The target is the transcription elongation factor GreA/GreB C-terminal domain-containing protein from Pseudobdellovibrionaceae.

Target sequence: MLNKSQLLKLLKDKTRQDLESALTAARNTYDVATHEDNKAENKYDTRGLEASYLAGAQAKRAADIKLTLDMFENLQLREFKEDSKIALTALIEIQHQDKSQLVFLLPRGGGLSVQIEGQGVQVITPESPLGKALIGRECGDVVEVPTGAILKEYEINQLS

Starting minibinder sequence: QKFETFEELVERFEELMKEGNLEGMLELIEEFANSSEFSPKDVLEFPALIIRFIEEEYYEKKKQ

Predicted complex (target, then binder):
């Protein structure tokens, strides 16, 4: 039985670290792009153009991380029982064949994972194939999830 | 949104930043990146402004 508040704290800590790294990388790219030896003289100067596109991509990454952090910081956790329908903030144990995994259904942060008490927990969103399949389901349900070119079958074991 | 001049783009960006609308600022950068009417030098300041906005919000909140 995992502590969802502690899980959220771990996600916040990881996201803060990721944000600080992304901000540093974005600042360094901007400094390179504006350095006199690398400034674009016109729109056909590819060195300045390449640095400008990289700075934009890094700013977008930092912004995405910031929006995810803001979501975590304002998130209200809901308690789920075995007869509850899956919705946002559910911590779900699913099983494919003989392997189980823990997923945390959140509005943002898909792909993030953390370790808590020796168990891996992966964040999924309602927009992912797995998140779409799980929303509204209950413990004991079996769902089919498109995973690339194949369908994977998952049983919903536990919900909290 | 379609912009006739770079100054109109800058005005819209400043409005979004004043509102604290980070998602809007990102959308504007993506629209501009897909346009062929402005040079890369013209767009370089938008990423820096976004980074500054994020840094100020993040580090100000961290002090609290």
């Amino acid at each position: 039985m995992l502590n969802k508040s502690q899980l959220l704290k771990l996600l916040k800590d990881k996201t803060r670290q990721d944000l600080e790294s992304a901000l540093t990388a974005a600042r360094n790219t901007y400094d390179v792009a504006t350095h006199e030896d690398n400034k674009a003289e016109n729109k056909y100067d590819t060195r300045g153009l390449e640095a400008s596109y990289l700075a934009g991509a890094q700013a977008k990454r930092a912004a995405d991380i910031k929006l995810t952090l803001d979501m975590f910081e304002n998130l209200q956790l809901r308690e789920f029982k075995e007869d509850s329908k899956i919705a946002l903030t559910a911590l779900i144990e699913i099983q494919h064949q003989d392997k189980s995994q823990l997923v945390f259904l959140l509005p943002r942060g898909g792909g993030l994972s953390v370790q808590i008490e020796g168990q891996g927990v992966q964040v999924i969103t309602p927009e992912s194939p797995l998140g779409k399949a799980l929303i509204g389901r209950e413990c004991g349900d079996v769902v089919e999830v498109p995973t690339g070119a194949i369908l994977k079958e998952y049983e919903i074991n536990q919900l909290s | 949104q379609k912009f006739e001049t770079f100054e109109e783009l800058v005005e819209r960006f400043e409005e979004l930043m004043k509102e604290g609308n980070l998602e809007g600022m990102l959308e504007l950068i993506e629209e501009f990146a897909n346009s062929s009417e402005f040079s890369p030098k013209d767009v370089l300041e938008f990423p820096a402004l976004i980074i500054r906005f994020i840094e100020e919000e993040y580090y100000e909140k961290k002090k609290q």

Every structure and binding effect described here is a computational prediction, not a measurement.

The first mutant combines S39T, P47T and R52D, and it outperforms the starting design in silico. In the binder's third helix, R52 only grazes the target's R27, another positive side chain, whereas D52 forms a salt bridge with it. T47 sits against the target's A55 and G56 as the proline did, and loop position 39 makes no lasting contact either way. Relief of charge repulsion is a plausible explanation, though the mutations are not tested separately. All three are carried forward.

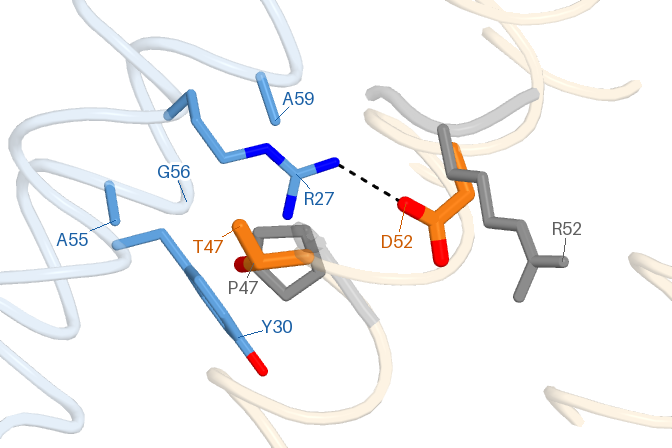
P47T and R52D near the target's R27, A55 and G56, with old side chains in gray, new ones in orange and target residues in blue. Throughout, dashed lines are the polar contacts of just the one model drawn; the discussion ignores those that don't recur across predictions.

G20K with A33M is predicted to strengthen binding over the best design so far. Loop position 20 stays clear of the target. In the binder's second helix, alanine 33 has no stable contact, but methionine reaches the target's G56 and A57. Such small residues leave exposed helix surface that a long, flexible, nonpolar side chain can cover. That may explain the gain, although K20 could contribute indirectly. Both mutations are kept in the new best design so far.

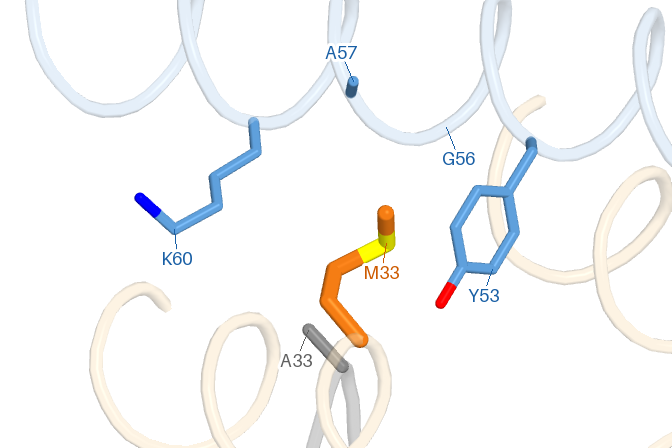
A33M with the target's Y53, G56, A57 and K60.

The mutant carrying L22F, I50V and Y59D comes out far behind in the prediction. F22, in the second helix, keeps leucine's contacts with the target's K66 and L67, and V50, in the third, still touches the target's A59. The clearest change is at binder position 59, where tyrosine lay against the target's E20 and aspartate makes no lasting contact. The salt bridge from binder K62 to E20 also disappears. An acid near that glutamate may be unfavorable, but the other mutations could share the cost.

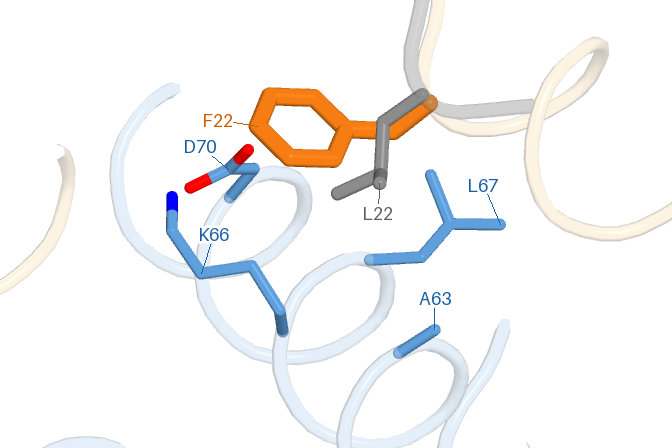
L22F beside the target's K66 and L67.

Pairing I29H with S36G is predicted to weaken binding. I29, in the binder's second helix, rests on the target's K60, whose long hydrocarbon stem suits a nonpolar neighbor. Histidine touches the target's G56 instead, and binder M33 loses the target's A57. Loop position 36 is away from the interface, though glycine could loosen the binder there.

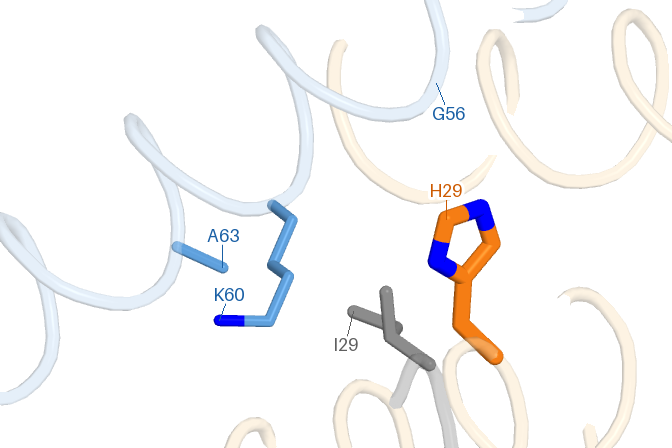
I29H near the target's G56, K60 and A63.

I29H with P40A also underperforms in silico. This time histidine touches the target's K60 and hydrogen-bonds to the backbone of G56, yet binder M33 again loses A57. Early in the binder's third helix, P40 contacts the target's A40, N42, K43 and L49, and alanine retains only L49. Two setbacks sharing I29H suggest that a polar ring is a poor replacement for isoleucine, even when it finds a hydrogen bond.

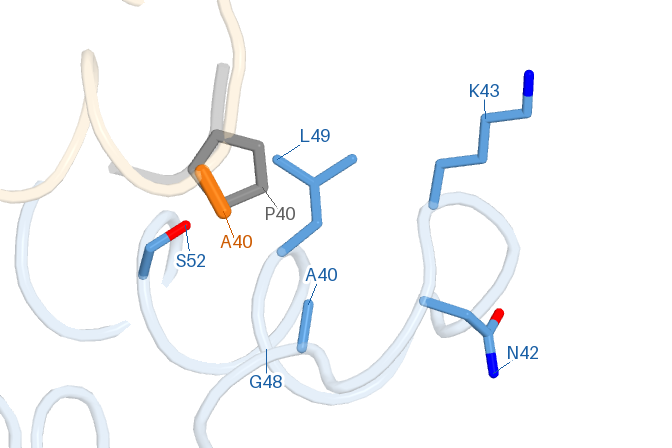
P40A beside the target's A40, N42, K43 and L49.

Together, E30H, A48G and I50V fall behind the best design so far in the prediction. E30, in the binder's second helix, forms a salt bridge with the target's K60, and histidine keeps the contact without the charge pair. G48 hardly reaches the target's Y30, which alanine's methyl group touched, while V50 stays on the target's A59. The lost bridge and the smaller side chains are both possible causes.

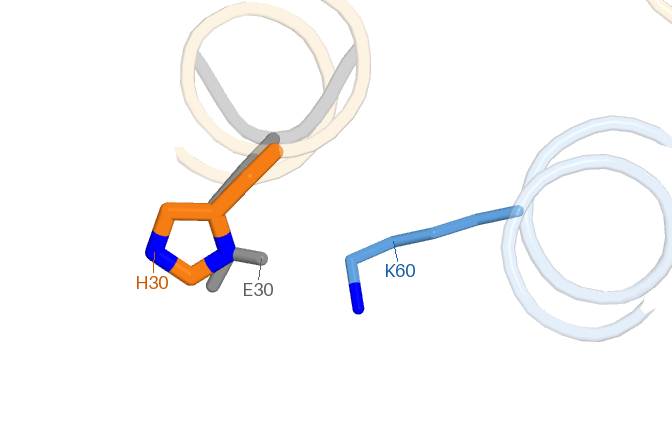
E30H next to the target's K60.

Weaker binding is predicted for E30Y with L44S. Tyrosine, like histidine, lies against the target's K60 without a salt bridge. L44, in the binder's third helix, fits among the target's Y30, A33, T34 and S52, but serine offers only a hydrogen bond to S52. One polar bond probably cannot replace that much packing, though the missing charge pair may matter too.

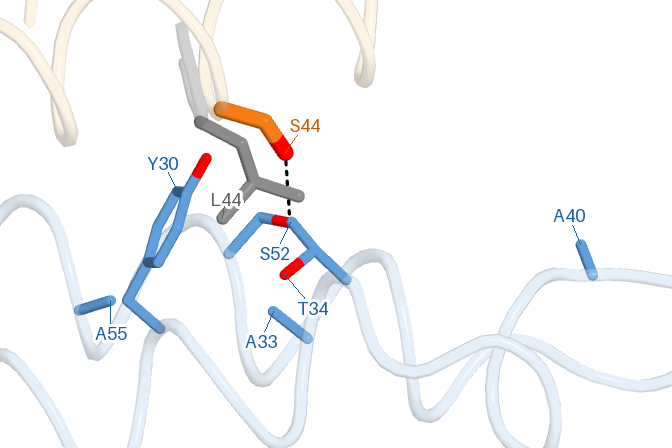
L44S among the target's Y30, A33, T34 and S52.

The combination of I29L, P40A and I50K underperforms by a wide margin in silico. The model cannot place this binder reliably, so its contacts cannot be interpreted. Previously, I29 lay on the target's K60, P40 near its L49 and I50 on its A59. Putting a charged lysine against that nonpolar alanine is a reasonable suspect, but only on chemical grounds.

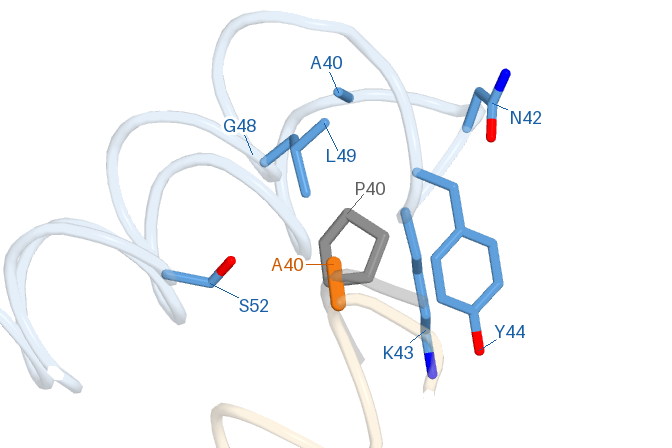
P40A with the target's A40, N42, K43 and L49.

L22F with Y59A comes out behind in the prediction. The phenyl ring only brushes the target's K66, L67 and D70, where leucine rested on the first two. Alanine 59 loses the target's E20, the bridge from binder K62 to E20 goes again, and binder Y58 leaves the target's R16. Since this happens without a new acid, losing the tyrosine may itself be costly, although L22F is present both times.

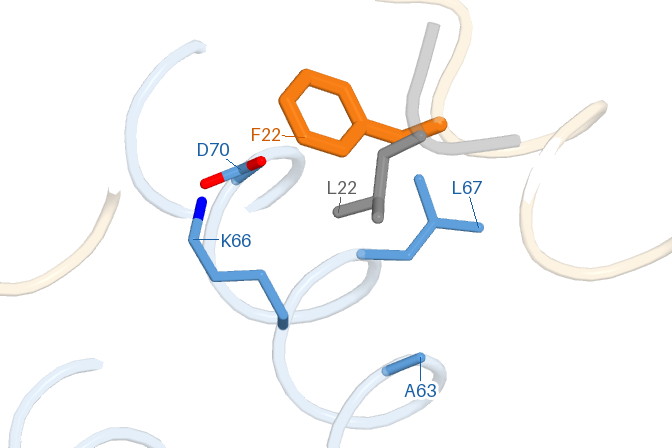
L22F near the target's K66, L67 and D70.

The mutant with P40A, A48G and D52P shows no appreciable change in predicted binding, and the best design so far stays. Alanine 40 touches the target's L49 and Y53. G48 largely lets go of the target's Y30, but binder T47 and I51 now contact that ring, perhaps compensating. P52 gives up the salt bridge to the target's R27. That bridge thus seems dispensable, and any earlier benefit of R52D may have come from removing the arginine.

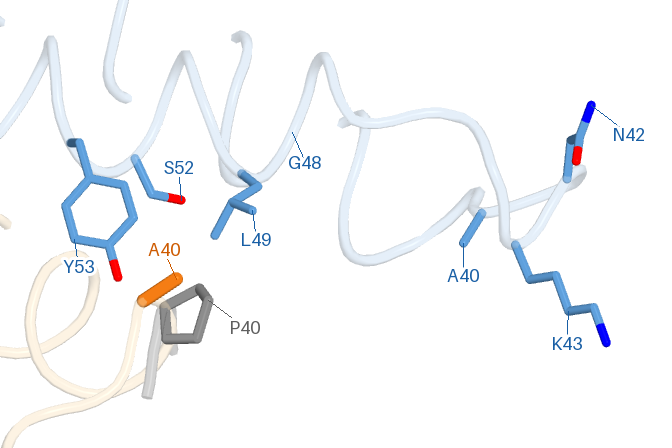
P40A near the target's L49, S52 and Y53.

T47I with K61Y is predicted to weaken binding. Isoleucine keeps threonine's contacts with the target's A55 and G56 and adds S52. Near the binder's C-terminus, K61 lies close to the target's like-charged K66, while tyrosine touches and hydrogen-bonds to the target's E73. Both changes look helpful, so the contacts do not explain this result.

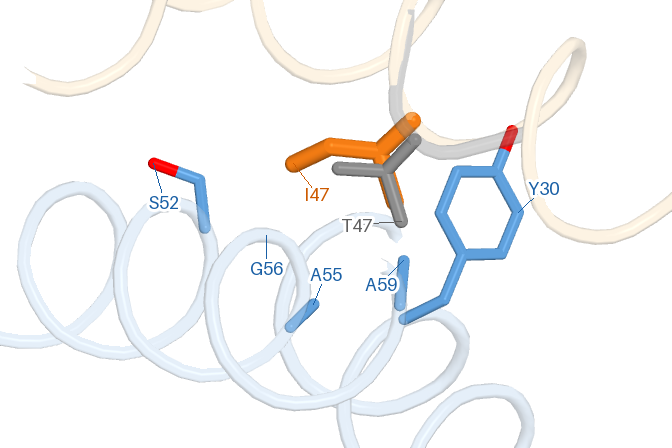
T47I beside the target's S52, A55 and G56.

P40F with V43I finishes about level with the best design so far in the prediction. F40 keeps the target's L49 and trades proline's other partners for the target's D37. One turn along the binder's third helix, V43 touches the target's S52, and isoleucine extends to Y53 as well. This end of the interface appears to accept extra bulk without rewarding it.

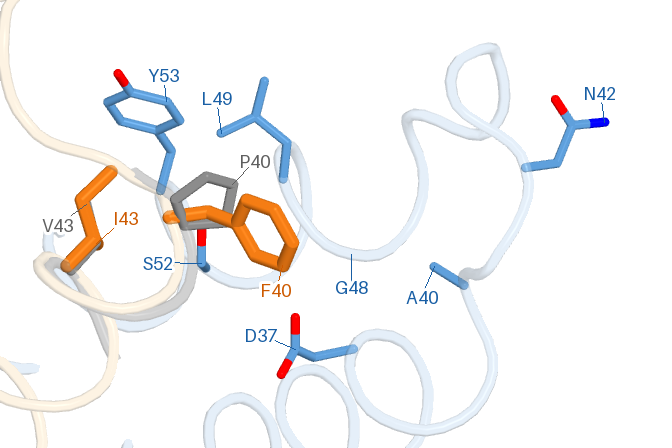
P40F and V43I near the target's D37, L49, S52 and Y53.

Predicted binding is essentially unchanged by L26T with P40A. In the binder's second helix, L26 touches the target's A63 and D64, and the shorter threonine keeps only A63. Alanine 40 again holds just the target's L49. The lost contacts seem to matter little, which strengthens the suspicion that I29H caused the setback when it was paired with P40A.

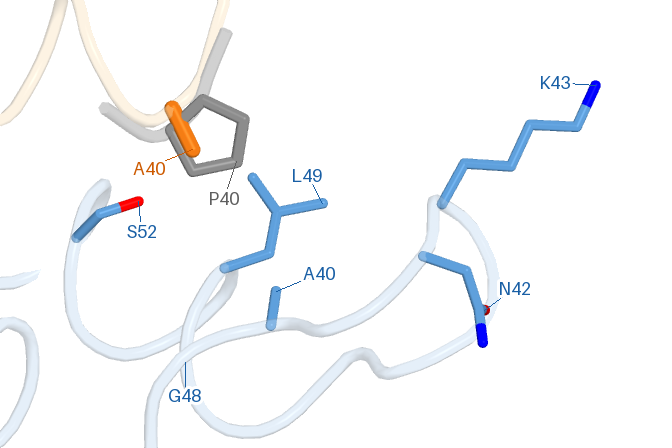
P40A with the target's N42, K43 and L49.

Combining L26T, P40A and K61S likewise makes no real difference in silico. T26 and alanine 40 contact the target as in the previous mutant, so the comparison isolates K61S. Serine removes the positive charge near the target's K66 and makes no lasting contact. The repulsion is presumably minor, as flexible surface lysines can turn away from each other.

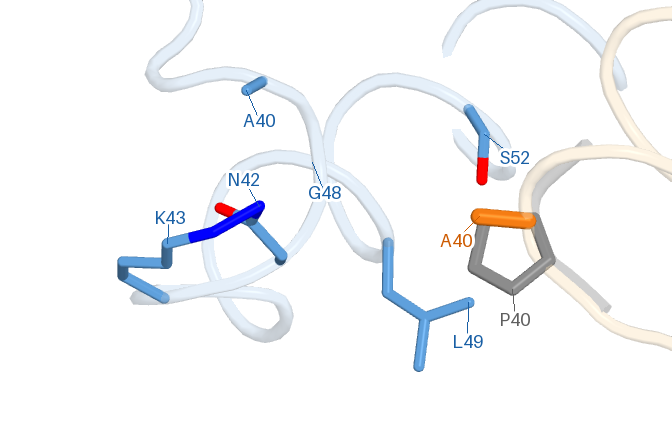
P40A alongside the target's A40, G48 and L49.

L22F, E55L and K62M together are predicted to weaken binding greatly. F22 only skims the target's L67 and D70. In the binder's third helix, L55 touches the target's L23 and R27 but cannot form glutamate's salt bridge with R27, and binder D52 loses its bridge too. M62 abandons lysine's pairing with the target's E20. Leaving both target charges without these partners may be costly, on top of the poorly seated ring.

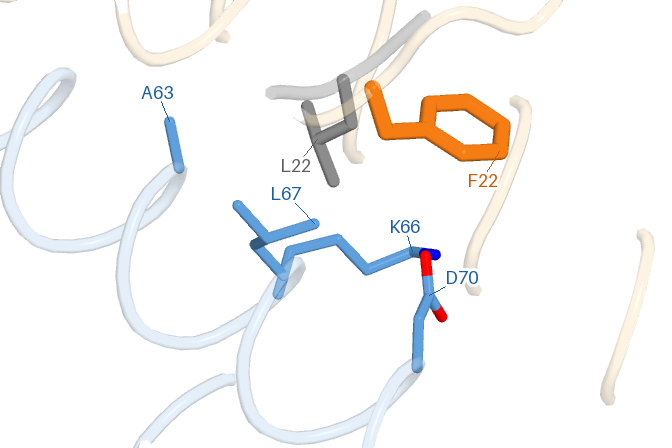
L22F with the target's A63, K66, L67 and D70.

V43N with D52Q performs about as well in silico as the best design so far. Asparagine replaces valine's packing on the target's S52 with a hydrogen bond to its backbone, and also touches the target's Y53. Q52 scarcely reaches the target's R27. Again the bridge from position 52 looks optional, perhaps because binder E55 still pairs with that arginine.

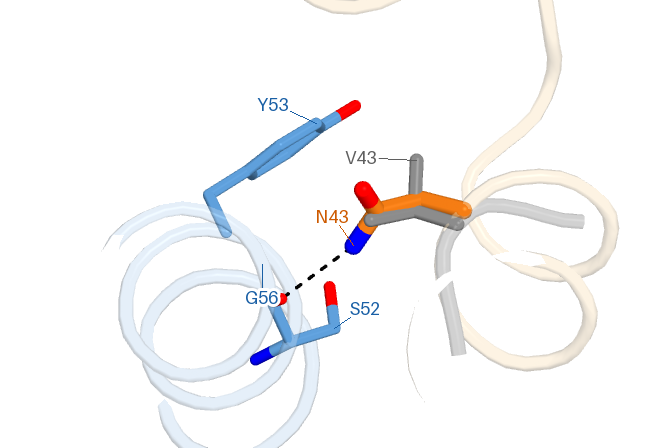
V43N near the target's S52, Y53 and G56.

The prediction puts the mutant with E23I, L44H and I50M far behind. I23, in the binder's second helix, touches the target's L67 as glutamate did. H44 hydrogen-bonds to the target's S52 and keeps T34, but loses Y30 and A33. M50 spreads from the target's A59 onto G56, and the bridge from binder E30 to the target's K60 breaks. As with serine, a polar residue at 44 seems a poor substitute for leucine, though it is not tested alone.

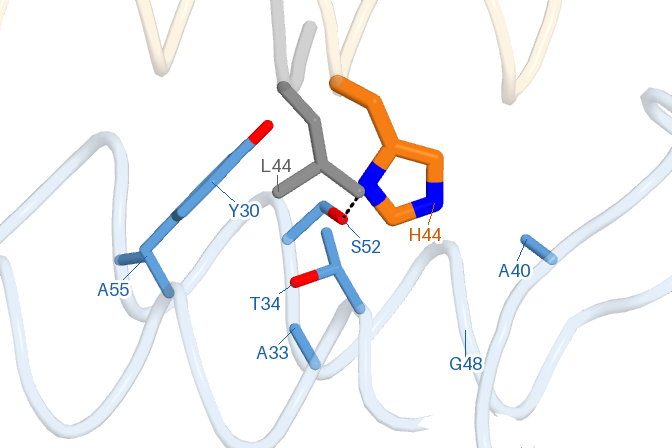
L44H among the target's Y30, A33, T34 and S52.

Much weaker binding is predicted for L22V with E55Y. The shorter valine keeps the target's L67 but loses K66. Y55 lies against the target's L23 and R27 without a salt bridge, and binder I51 loses contact with R27. Both mutants lacking E55 fare very poorly, suggesting that this arginine needs an acid there, but both also replace L22, so the effects cannot be separated.

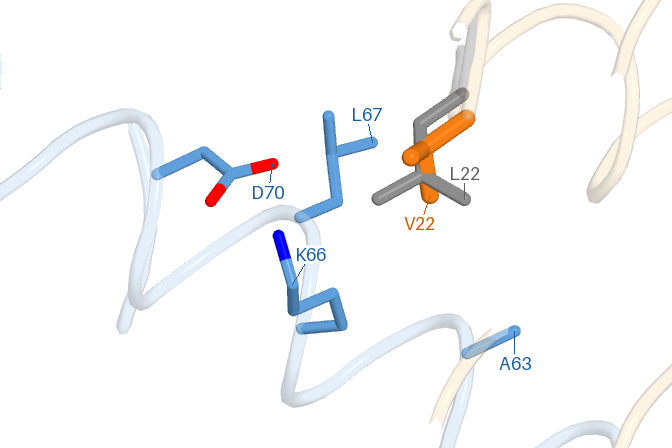
L22V beside the target's K66 and L67.

L44M with I51Y underperforms severely in silico. Methionine keeps all of leucine's partners and adds the target's A55. I51, midway along the binder's third helix, fits against the target's A26, R27 and A59. Tyrosine trades R27 for the target's Y30 and hydrogen-bonds to the backbone of A26 and A55. Meanwhile binder T47 shifts off A55 and G56, and binder D52 loses its salt bridge. The large ring probably disturbs the close fit between helices, though M44 may contribute.

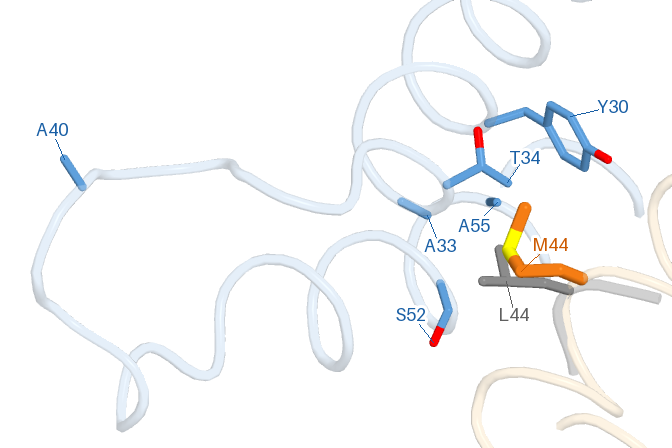
L44M with the target's Y30, A33, T34, S52 and A55.

The best design overall is the second mutant, which carries G20K, A33M, S39T, P47T and R52D. It comes out far ahead of the starting design in the prediction, and its interface is modelled with confidence.

Final sequence: QKFETFEELVERFEELMKEKNLEGMLELIEEFMNSSEFTPKDVLEFTALIIDFIEEEYYEKKKQ

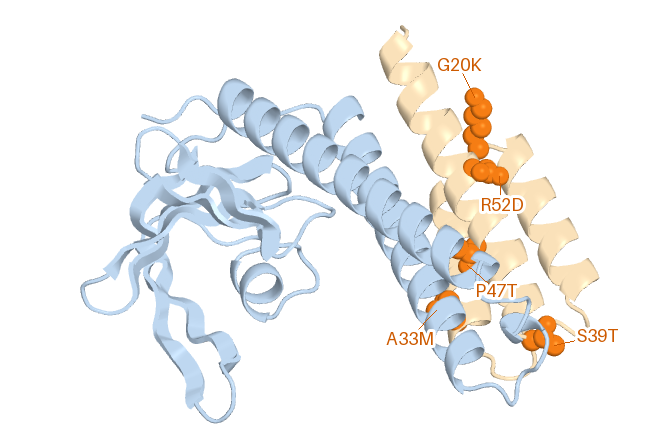
The final complex, with the target in pale blue, the binder in pale orange and side chains that differ from the start as orange spheres.

For this target, the predictions favor two binder helices that lay moderately sized, mostly nonpolar side chains over a helical surface rich in alanine and glycine. On the binder's third helix, that means L44 against the target's Y30, A33, T34 and S52, T47 over A55 and G56, and I50 and I51 around A59. On the second, it means L22 against the target's K66 and L67, I29 along K60, and M33 over G56 and A57. Binder I54 and Y58 also pack broadly but are never varied.

Around that core, the predictions favor complementary charges: binder E30 for the target's K60, E55 for R27 and K62 for E20, with Y59 also resting on E20. Binder position 52 accepts acidic or neutral residues, and positions 26, 40, 43, 48 and 61 tolerate at least some substitutions.

The changes to avoid, inferred mostly from mutants with several mutations, are polar residues at binder positions 29 and 44, a charge at 50, a large ring at 51, replacement of L22 or Y59, and loss of the charges at 30, 55 and 62. In these predictions, an added hydrogen bond is no assurance of improvement when it disturbs the packing around it.